Researcher: The target is a DUF4274 domain-containing protein from Acinetobacter, and the binder is a nanobody.

Target sequence: MKKISNAVFTDLIDQIWLNFLQQATPEDIYQSVISSNWDGNQYLLNWILNHAEVDQAVILAIYWMSGIRYLKQYKNREEVLEKASWSIESYDYLQQLEQKYLNGFWKNQNFAYDPSHDHDEYNWVTEYAEIEIQQEIPEKMLQVLEGKHLTRSSKFEDGLPEPFLSQVWALFDEYEIEDELG

Starting nanobody: QVQLQESGGGLVQAGGSLRLSCTTSGLTLSNYILSWFRQAPGEEREFVGAIGTSSGRTDYADSVKGRFTISRDNAKNTFYLQMNSLKTEDTAVYYCAAKNALFANSPRTKVYWGQGTQVTVSS

In silico complex, binder last:
Amino acid sequence: MKKISNAVFTDLIDQIWLNFLQQATPEDIYQSVISSNWDGNQYLLNWILNHAEVDQAVILAIYWMSGIRYLKQYKNREEVLEKASWSIESYDYLQQLEQKYLNGFWKNQNFAYDPSHDHDEYNWVTEYAEIEIQQEIPEKMLQVLEGKHLTRSSKFEDGLPEPFLSQVWALFDEYEIEDELG
Amino acid sequence: QVQLQESGGGLVQAGGSLRLSCTTSGLTLSNYILSWFRQAPGEEREFVGAIGTSSGRTDYADSVKGRFTISRDNAKNTFYLQMNSLKTEDTAVYYCAAKNALFANSPRTKVYWGQGTQVTVSS
Repeated sequence: MKKISNAVFTDLIDQIWLNFLQQATPEDIYQSVISSNWDGNQYLLNWILNHAEVDQAVILAIYWMSGIRYLKQYKNREEVLEKASWSIESYDYLQQLEQKYLNGFWKNQNFAYDPSHDHDEYNWVTEYAEIEIQQEIPEKMLQVLEGKHLTRSSKFEDGLPEPFLSQVWALFDEYEIEDELG
Repeated sequence: QVQLQESGGGLVQAGGSLRLSCTTSGLTLSNYILSWFRQAPGEEREFVGAIGTSSGRTDYADSVKGRFTISRDNAKNTFYLQMNSLKTEDTAVYYCAAKNALFANSPRTKVYWGQGTQVTVSS
């Protein structure tokens, strides 16, 4: 096995994601998000945050599947840092996502999405419902979007389809990650 | 393909010290919140402590504060629990865990668990 730094290995993984995203249809982006276990897909999430062509249903799926209500129990960023500091990256991402959604950054709305009855028949609105919130969830984020109904595709695993999934596995088979190569 | 494996457990006398290691594979460790849990026989698994990502912020259960320290070595894909001033009450199976920091509170966020290592503190 070849030795590699964390930084260089991450760049190789990110290139595979970029190659996928350059070819991805709007449906592929949706499937990538809903098949994610939120592990190893930070490139995807950052890409979505900056690509206005992504469907609004994808944005609502990320927002609700993130466990957003848990973060709404805190008054502000300072309280998150004080009481739940490991969630600060999640908080910052979701604050940006929410604000961009409210401000109309994502223009396309072709897919159906209902946060109380999603593609897996799951009700995200009830997650953490017992927690008293200190920040409201904007009504627009509770919107039921009409459009094409997409079901989970068996072609996606952990956010990627072939051949990109196998390319990720091949990198793990080829390299042993060492920061100092030594 | 993700694996976590604890090592360094064993028998130690009260007042002594022990260092547990959690070696990981299949993770870019810098993206993960890293945690230690423990479970004594007949008890529920309890939180021991955690270390965040780039901030390096730590949090510990009240029962171990000041005695236990979590650290990480991202380059070696390993994180540690240094246990000092051990008490018989610290006897348990210790588990390491990792989850992605980005959506740490999502029920969909994958949590990776180790197999556990026994720590026994004798008087």

Where do they meet?

Modeller: The nanobody's CDR3 loop lies against target helices and loops that combine aromatic residues, such as Trp38, Tyr70 and Trp124, with acidic Asp39 and Asp120. CDR1 and CDR2 share the target's Trp86. Numbering is sequential along each chain, not an antibody scheme. Every structure and outcome here is a computed prediction, not a laboratory measurement.

Researcher: What does Thr109Asn do in the nanobody's CDR3?

Modeller: It scores below the starting design. Threonine only grazes the target's Asn37 and Trp38, and the variant cannot be placed reliably, so the contacts leave the drop unexplained.

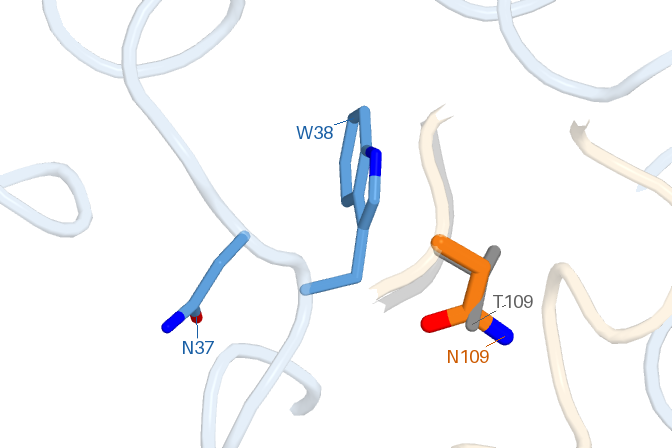
Thr109Asn, with the old side chain in gray, the new one in orange and the target's Asn37 and Trp38 in blue. Dashes in these pictures mark polar contacts in a single prediction; some don't hold up in repeat predictions, and the text doesn't count them.

Researcher: And its neighbour, Arg108Val?

Modeller: That is predicted to be damaging. Arginine forms a salt bridge with the target's Asp120 and rests on Trp124, despite the like charge of Arg152 nearby. The variant has no dependable pose, but a short, neutral valine presumably gives up more than it relieves.

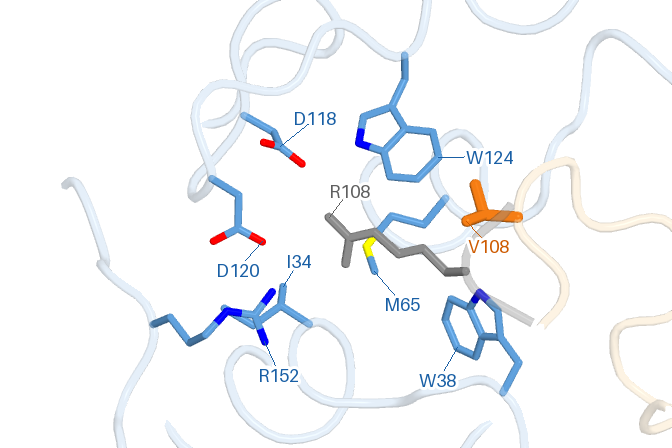
Arg108Val laid onto the earlier pose, near the target's Asp120, Trp124 and Arg152.

Researcher: How does Asn105His fare in the same loop?

Modeller: It outperforms the start in silico and becomes the working design. Asparagine touches the target's Tyr70 and hydrogen-bonds to Ser87. Histidine bonds instead to the target's Ser66 backbone and lies against Gly67, Tyr70 and Leu71, keeping a main-chain bond to Tyr128. The ring probably covers this patch more fully while still offering a polar group.

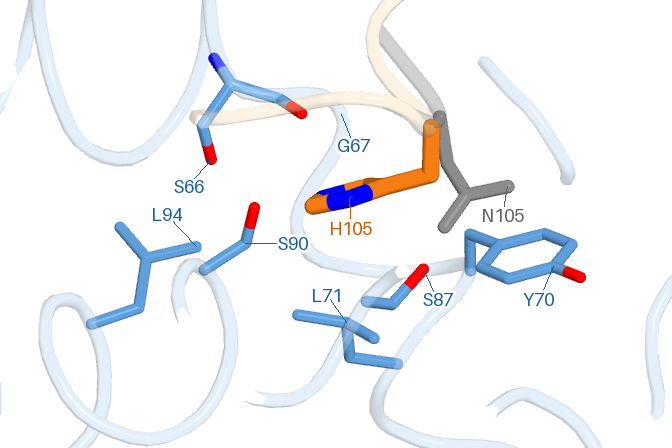
Asn105His among the target's Ser66, Gly67, Tyr70, Leu71 and Ser87.

Researcher: What about Ser106Ile, one residue along?

Modeller: It scores far below the working design. Serine hydrogen-bonds to the target's Trp38 and Met65 backbone while nestling against Ser66. Isoleucine yields no trustworthy placement, plausibly because it removes the hydroxyl and adds branched bulk.

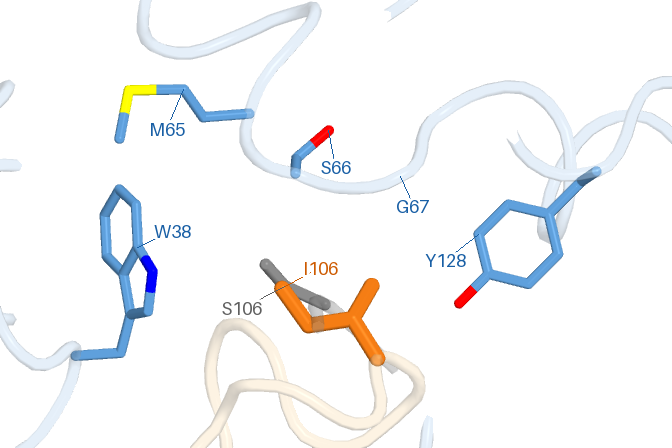
Ser106Ile beside the target's Trp38, Met65 and Ser66.

Researcher: And Pro107Tyr, also in CDR3?

Modeller: It is predicted to be tolerated, with no clear gain, so proline stays. Proline rests on the target's Trp124 and Glu127, whereas tyrosine packs and hydrogen-bonds with Glu127 and Tyr128. The nanobody shifts, gaining contacts elsewhere, but its Phe103 loses those with the target's Ser90 and Tyr93. These changes may cancel out.

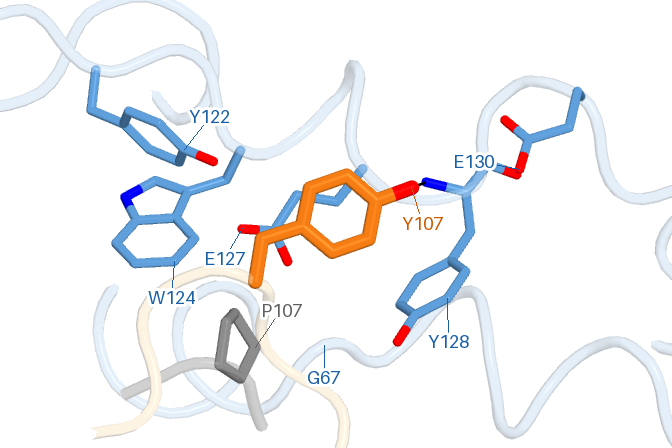
Pro107Tyr with the target's Trp124, Glu127 and Tyr128.

Researcher: What happens with Phe103Tyr?

Modeller: The prediction is severe damage. This CDR3 phenylalanine occupies a largely hydrophobic target pocket that includes Trp38, Leu45, Ile62, Tyr93 and Leu94. No reliable pose emerges for tyrosine, suggesting that its hydroxyl lacks either room or a bonding partner.

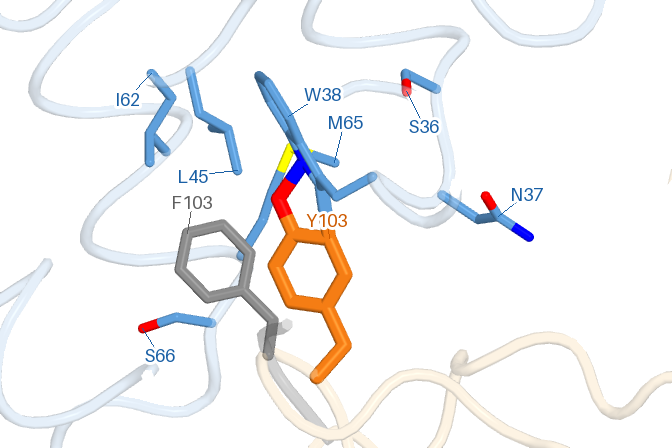
Phe103Tyr amid the target's Trp38, Leu45 and Ile62.

Researcher: How about Pro107Asn?

Modeller: It underperforms in silico. With the variant's placement uncertain, nothing evidently replaces proline's contacts with the target's Trp124 and Glu127. Since tyrosine is tolerated, a ring's packing surface may matter more here than proline's rigidity.

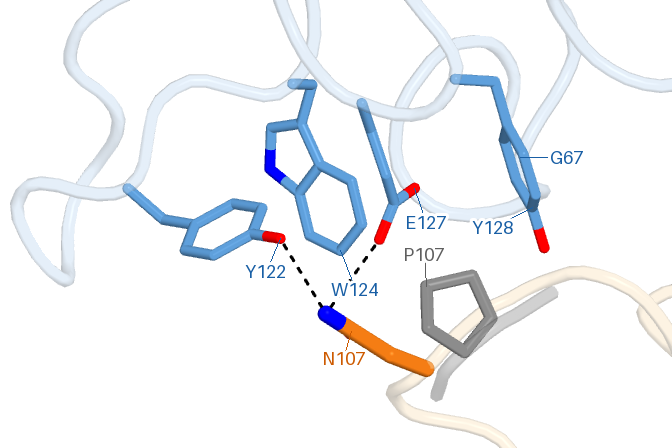
Pro107Asn near the target's Trp124, Glu127 and Tyr128.

Researcher: What comes of Gly26Trp/Ile33Asn in CDR1?

Modeller: The pair scores about level with the working design and is not kept. Position 26 only brushes the target's Phe172 with either residue. Position 33 trades packing against the target's Trp86 for a hydrogen bond to its backbone, possibly an even exchange.

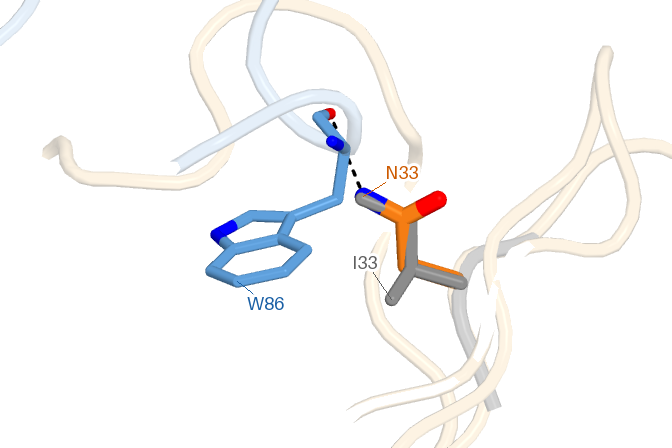
Ile33Asn beside the target's Trp86.

Researcher: And the trial of Gly52Asp/Thr109Asn?

Modeller: It is predicted to be advantageous, and both mutations join His105 in the working design. In CDR2, aspartate meets the target's Trp86, where glycine has no steady contact, and the nanobody's Arg57 gains a hydrogen bond to the target's Ser85. Position 109 loosens its contact with the target's Trp38. Given the earlier Thr109Asn result, Asp52 might supply the gain, but it is never tried alone and the background now differs.

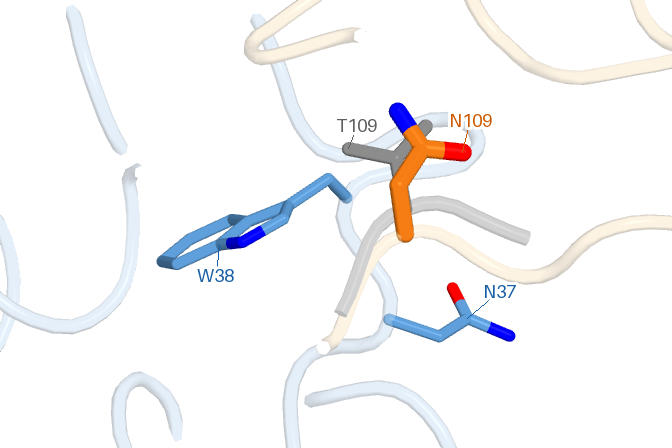
Thr109Asn next to the target's Asn37 and Trp38.

Researcher: What does Ser106Trp/Asn109Glu do?

Modeller: It underperforms heavily in silico. The variant has no credible pose. Tryptophan removes the small hydroxyl side chain that bonds to the target's Trp38 and Met65, while glutamate adds charge where asparagine skims Asn37 and Trp38. Crowding at 106 would fit the isoleucine result, though either mutation could contribute.

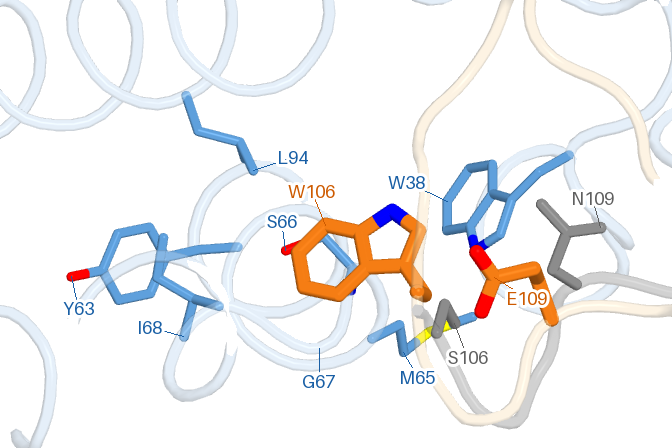
Ser106Trp/Asn109Glu laid onto the earlier pose, with the target's Trp38, Met65 and Ser66.

Researcher: And Ile33Val/Phe103Asp?

Modeller: This pair scores far below the working design. Valine shortens the side chain touching the target's Trp86, and aspartate replaces the ring in the hydrophobic pocket. Burying a charge there is probably costly, but the pose is unresolved and the two effects cannot be separated.

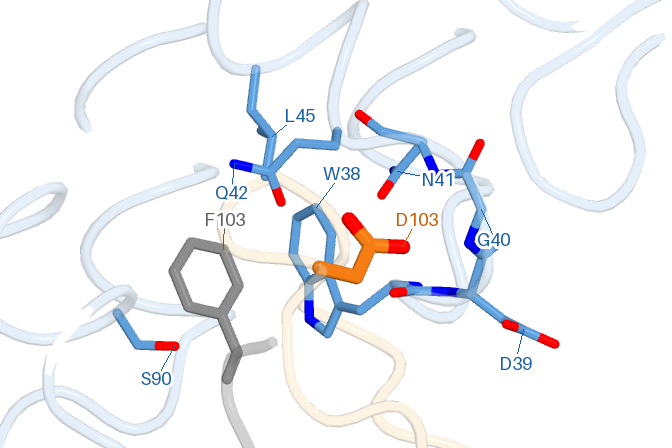
Phe103Asp laid onto the earlier pose, near the target's Trp38, Leu45 and Ser90.

Researcher: How does Leu29Gly fare in CDR1?

Modeller: It scores far above the working design and is carried forward. Leucine leans on the target's Asn6, which glycine hardly reaches. However, the nanobody's Thr24 and Gly26 backbone now hydrogen-bond to the target's Glu180, and Thr24 meets the target's Leu181, while the nanobody's Arg108 loses contact with the target's Met65. Removing the side chain may let CDR1 settle against the target's C-terminal tail.

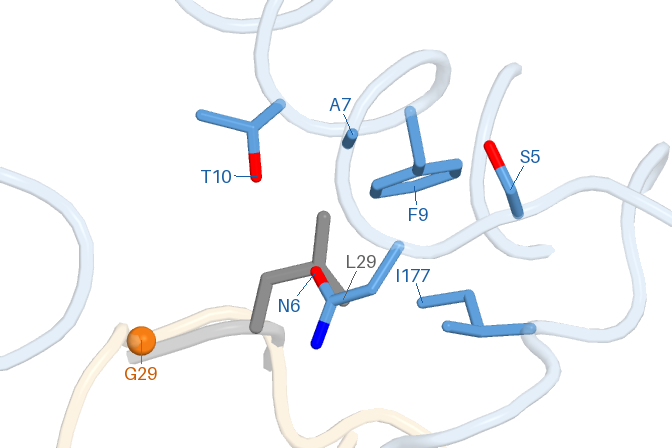
Leu29Gly with the target's Asn6, Phe9 and Ile177.

Researcher: What about Leu27Tyr/Pro107Val?

Modeller: Together they are predicted to be damaging. Position 27 in CDR1 moves from the target's Glu180 to Leu181, and valine keeps the target's Trp124 but loses Glu127. The tail contacts of the nanobody's Thr24 and Gly26 disappear, and new contacts with the target's Phe172 and Asp39 apparently do not compensate.

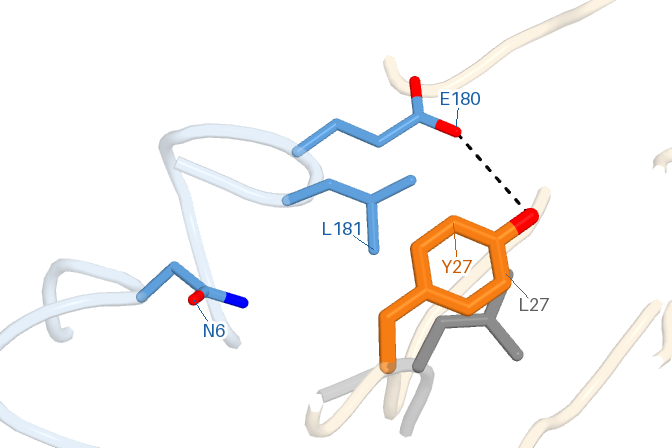
Leu27Tyr near the target's Asn6, Glu180 and Leu181.

Researcher: And Leu102Arg in CDR3?

Modeller: It scores below the working design. Leucine sits against the target's Leu45, whereas arginine hydrogen-bonds to the target's Asn46 and, through its backbone, Ser90. The nanobody's Ala101 loses its own bond to that serine, and its Arg108 loses the salt bridge. The new polar contacts seem a poor trade.

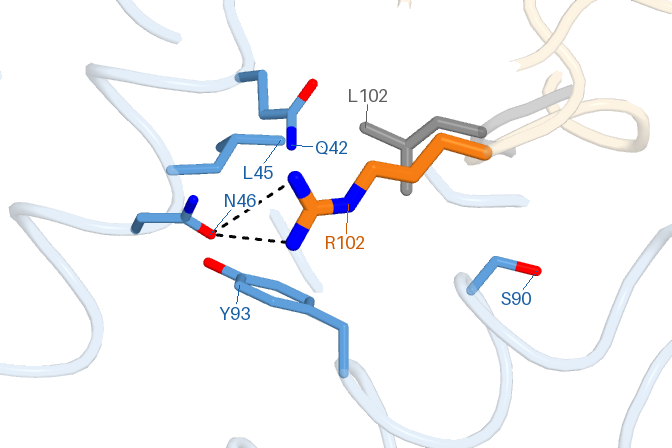
Leu102Arg beside the target's Leu45, Asn46 and Ser90.

Researcher: What happens with Tyr32Asn/Pro107Asp?

Modeller: It underperforms by a wide margin in silico. Asparagine preserves tyrosine's hydrogen bond and packing with the target's Asp39, but aspartate loses the target's Trp124 and scarcely reaches Glu127, perhaps through charge repulsion. The pose shifts, and the CDR1 region exchanges tail contacts for others. Neither mutation can be blamed alone.

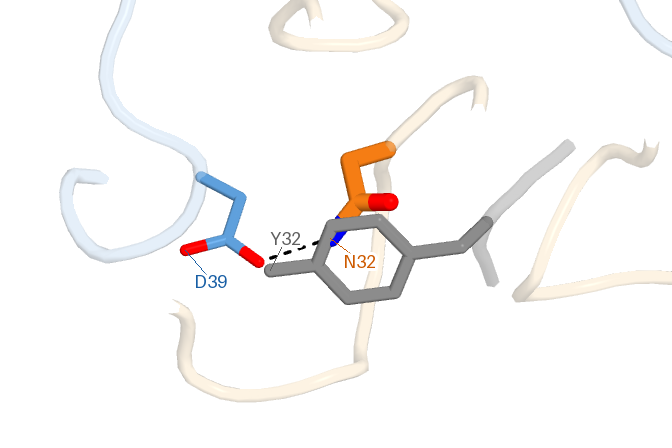
Tyr32Asn with the target's Asp39.

Researcher: Which design is best overall?

Modeller: The one carrying Leu29Gly/Gly52Asp/Asn105His/Thr109Asn, which scores far above the start and has a confidently predicted interface.

Its sequence: QVQLQESGGGLVQAGGSLRLSCTTSGLTGSNYILSWFRQAPGEEREFVGAIDTSSGRTDYADSVKGRFTISRDNAKNTFYLQMNSLKTEDTAVYYCAAKNALFAHSPRNKVYWGQGTQVTVSS

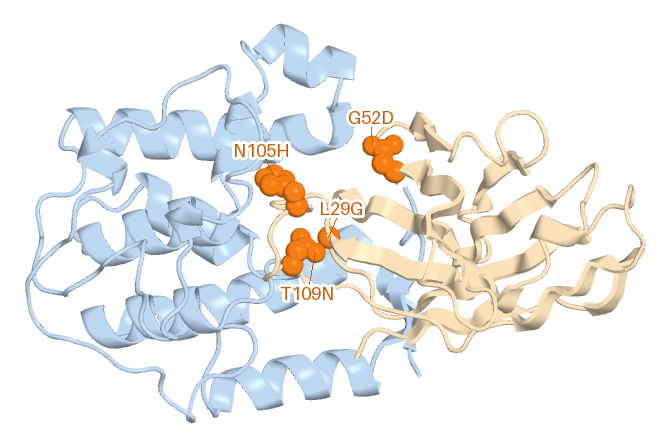
The final complex, with the target in pale blue, the nanobody in pale orange and the side chains that differ from the start as orange spheres.

Researcher: So what does this target want from a binder?

Modeller: The predictions favor a CDR3 with Phe103 in the hydrophobic pocket, nonpolar Leu102 beside it, a ring that also hydrogen-bonds at His105, and a small hydroxyl at Ser106. Position 107 suits proline or tyrosine, and Arg108 supplies a long, positive side chain for the target's Asp120.

Outside CDR3, they favor glycine at 29, with nearby residues engaging the target's Glu180 and Leu181. Asp52, against the target's Trp86, is supported only together with Asn109. They argue against added polarity at 103, bulk at 106, arginine at 102, asparagine at 107, and changes that cost the salt bridge or the tail contacts.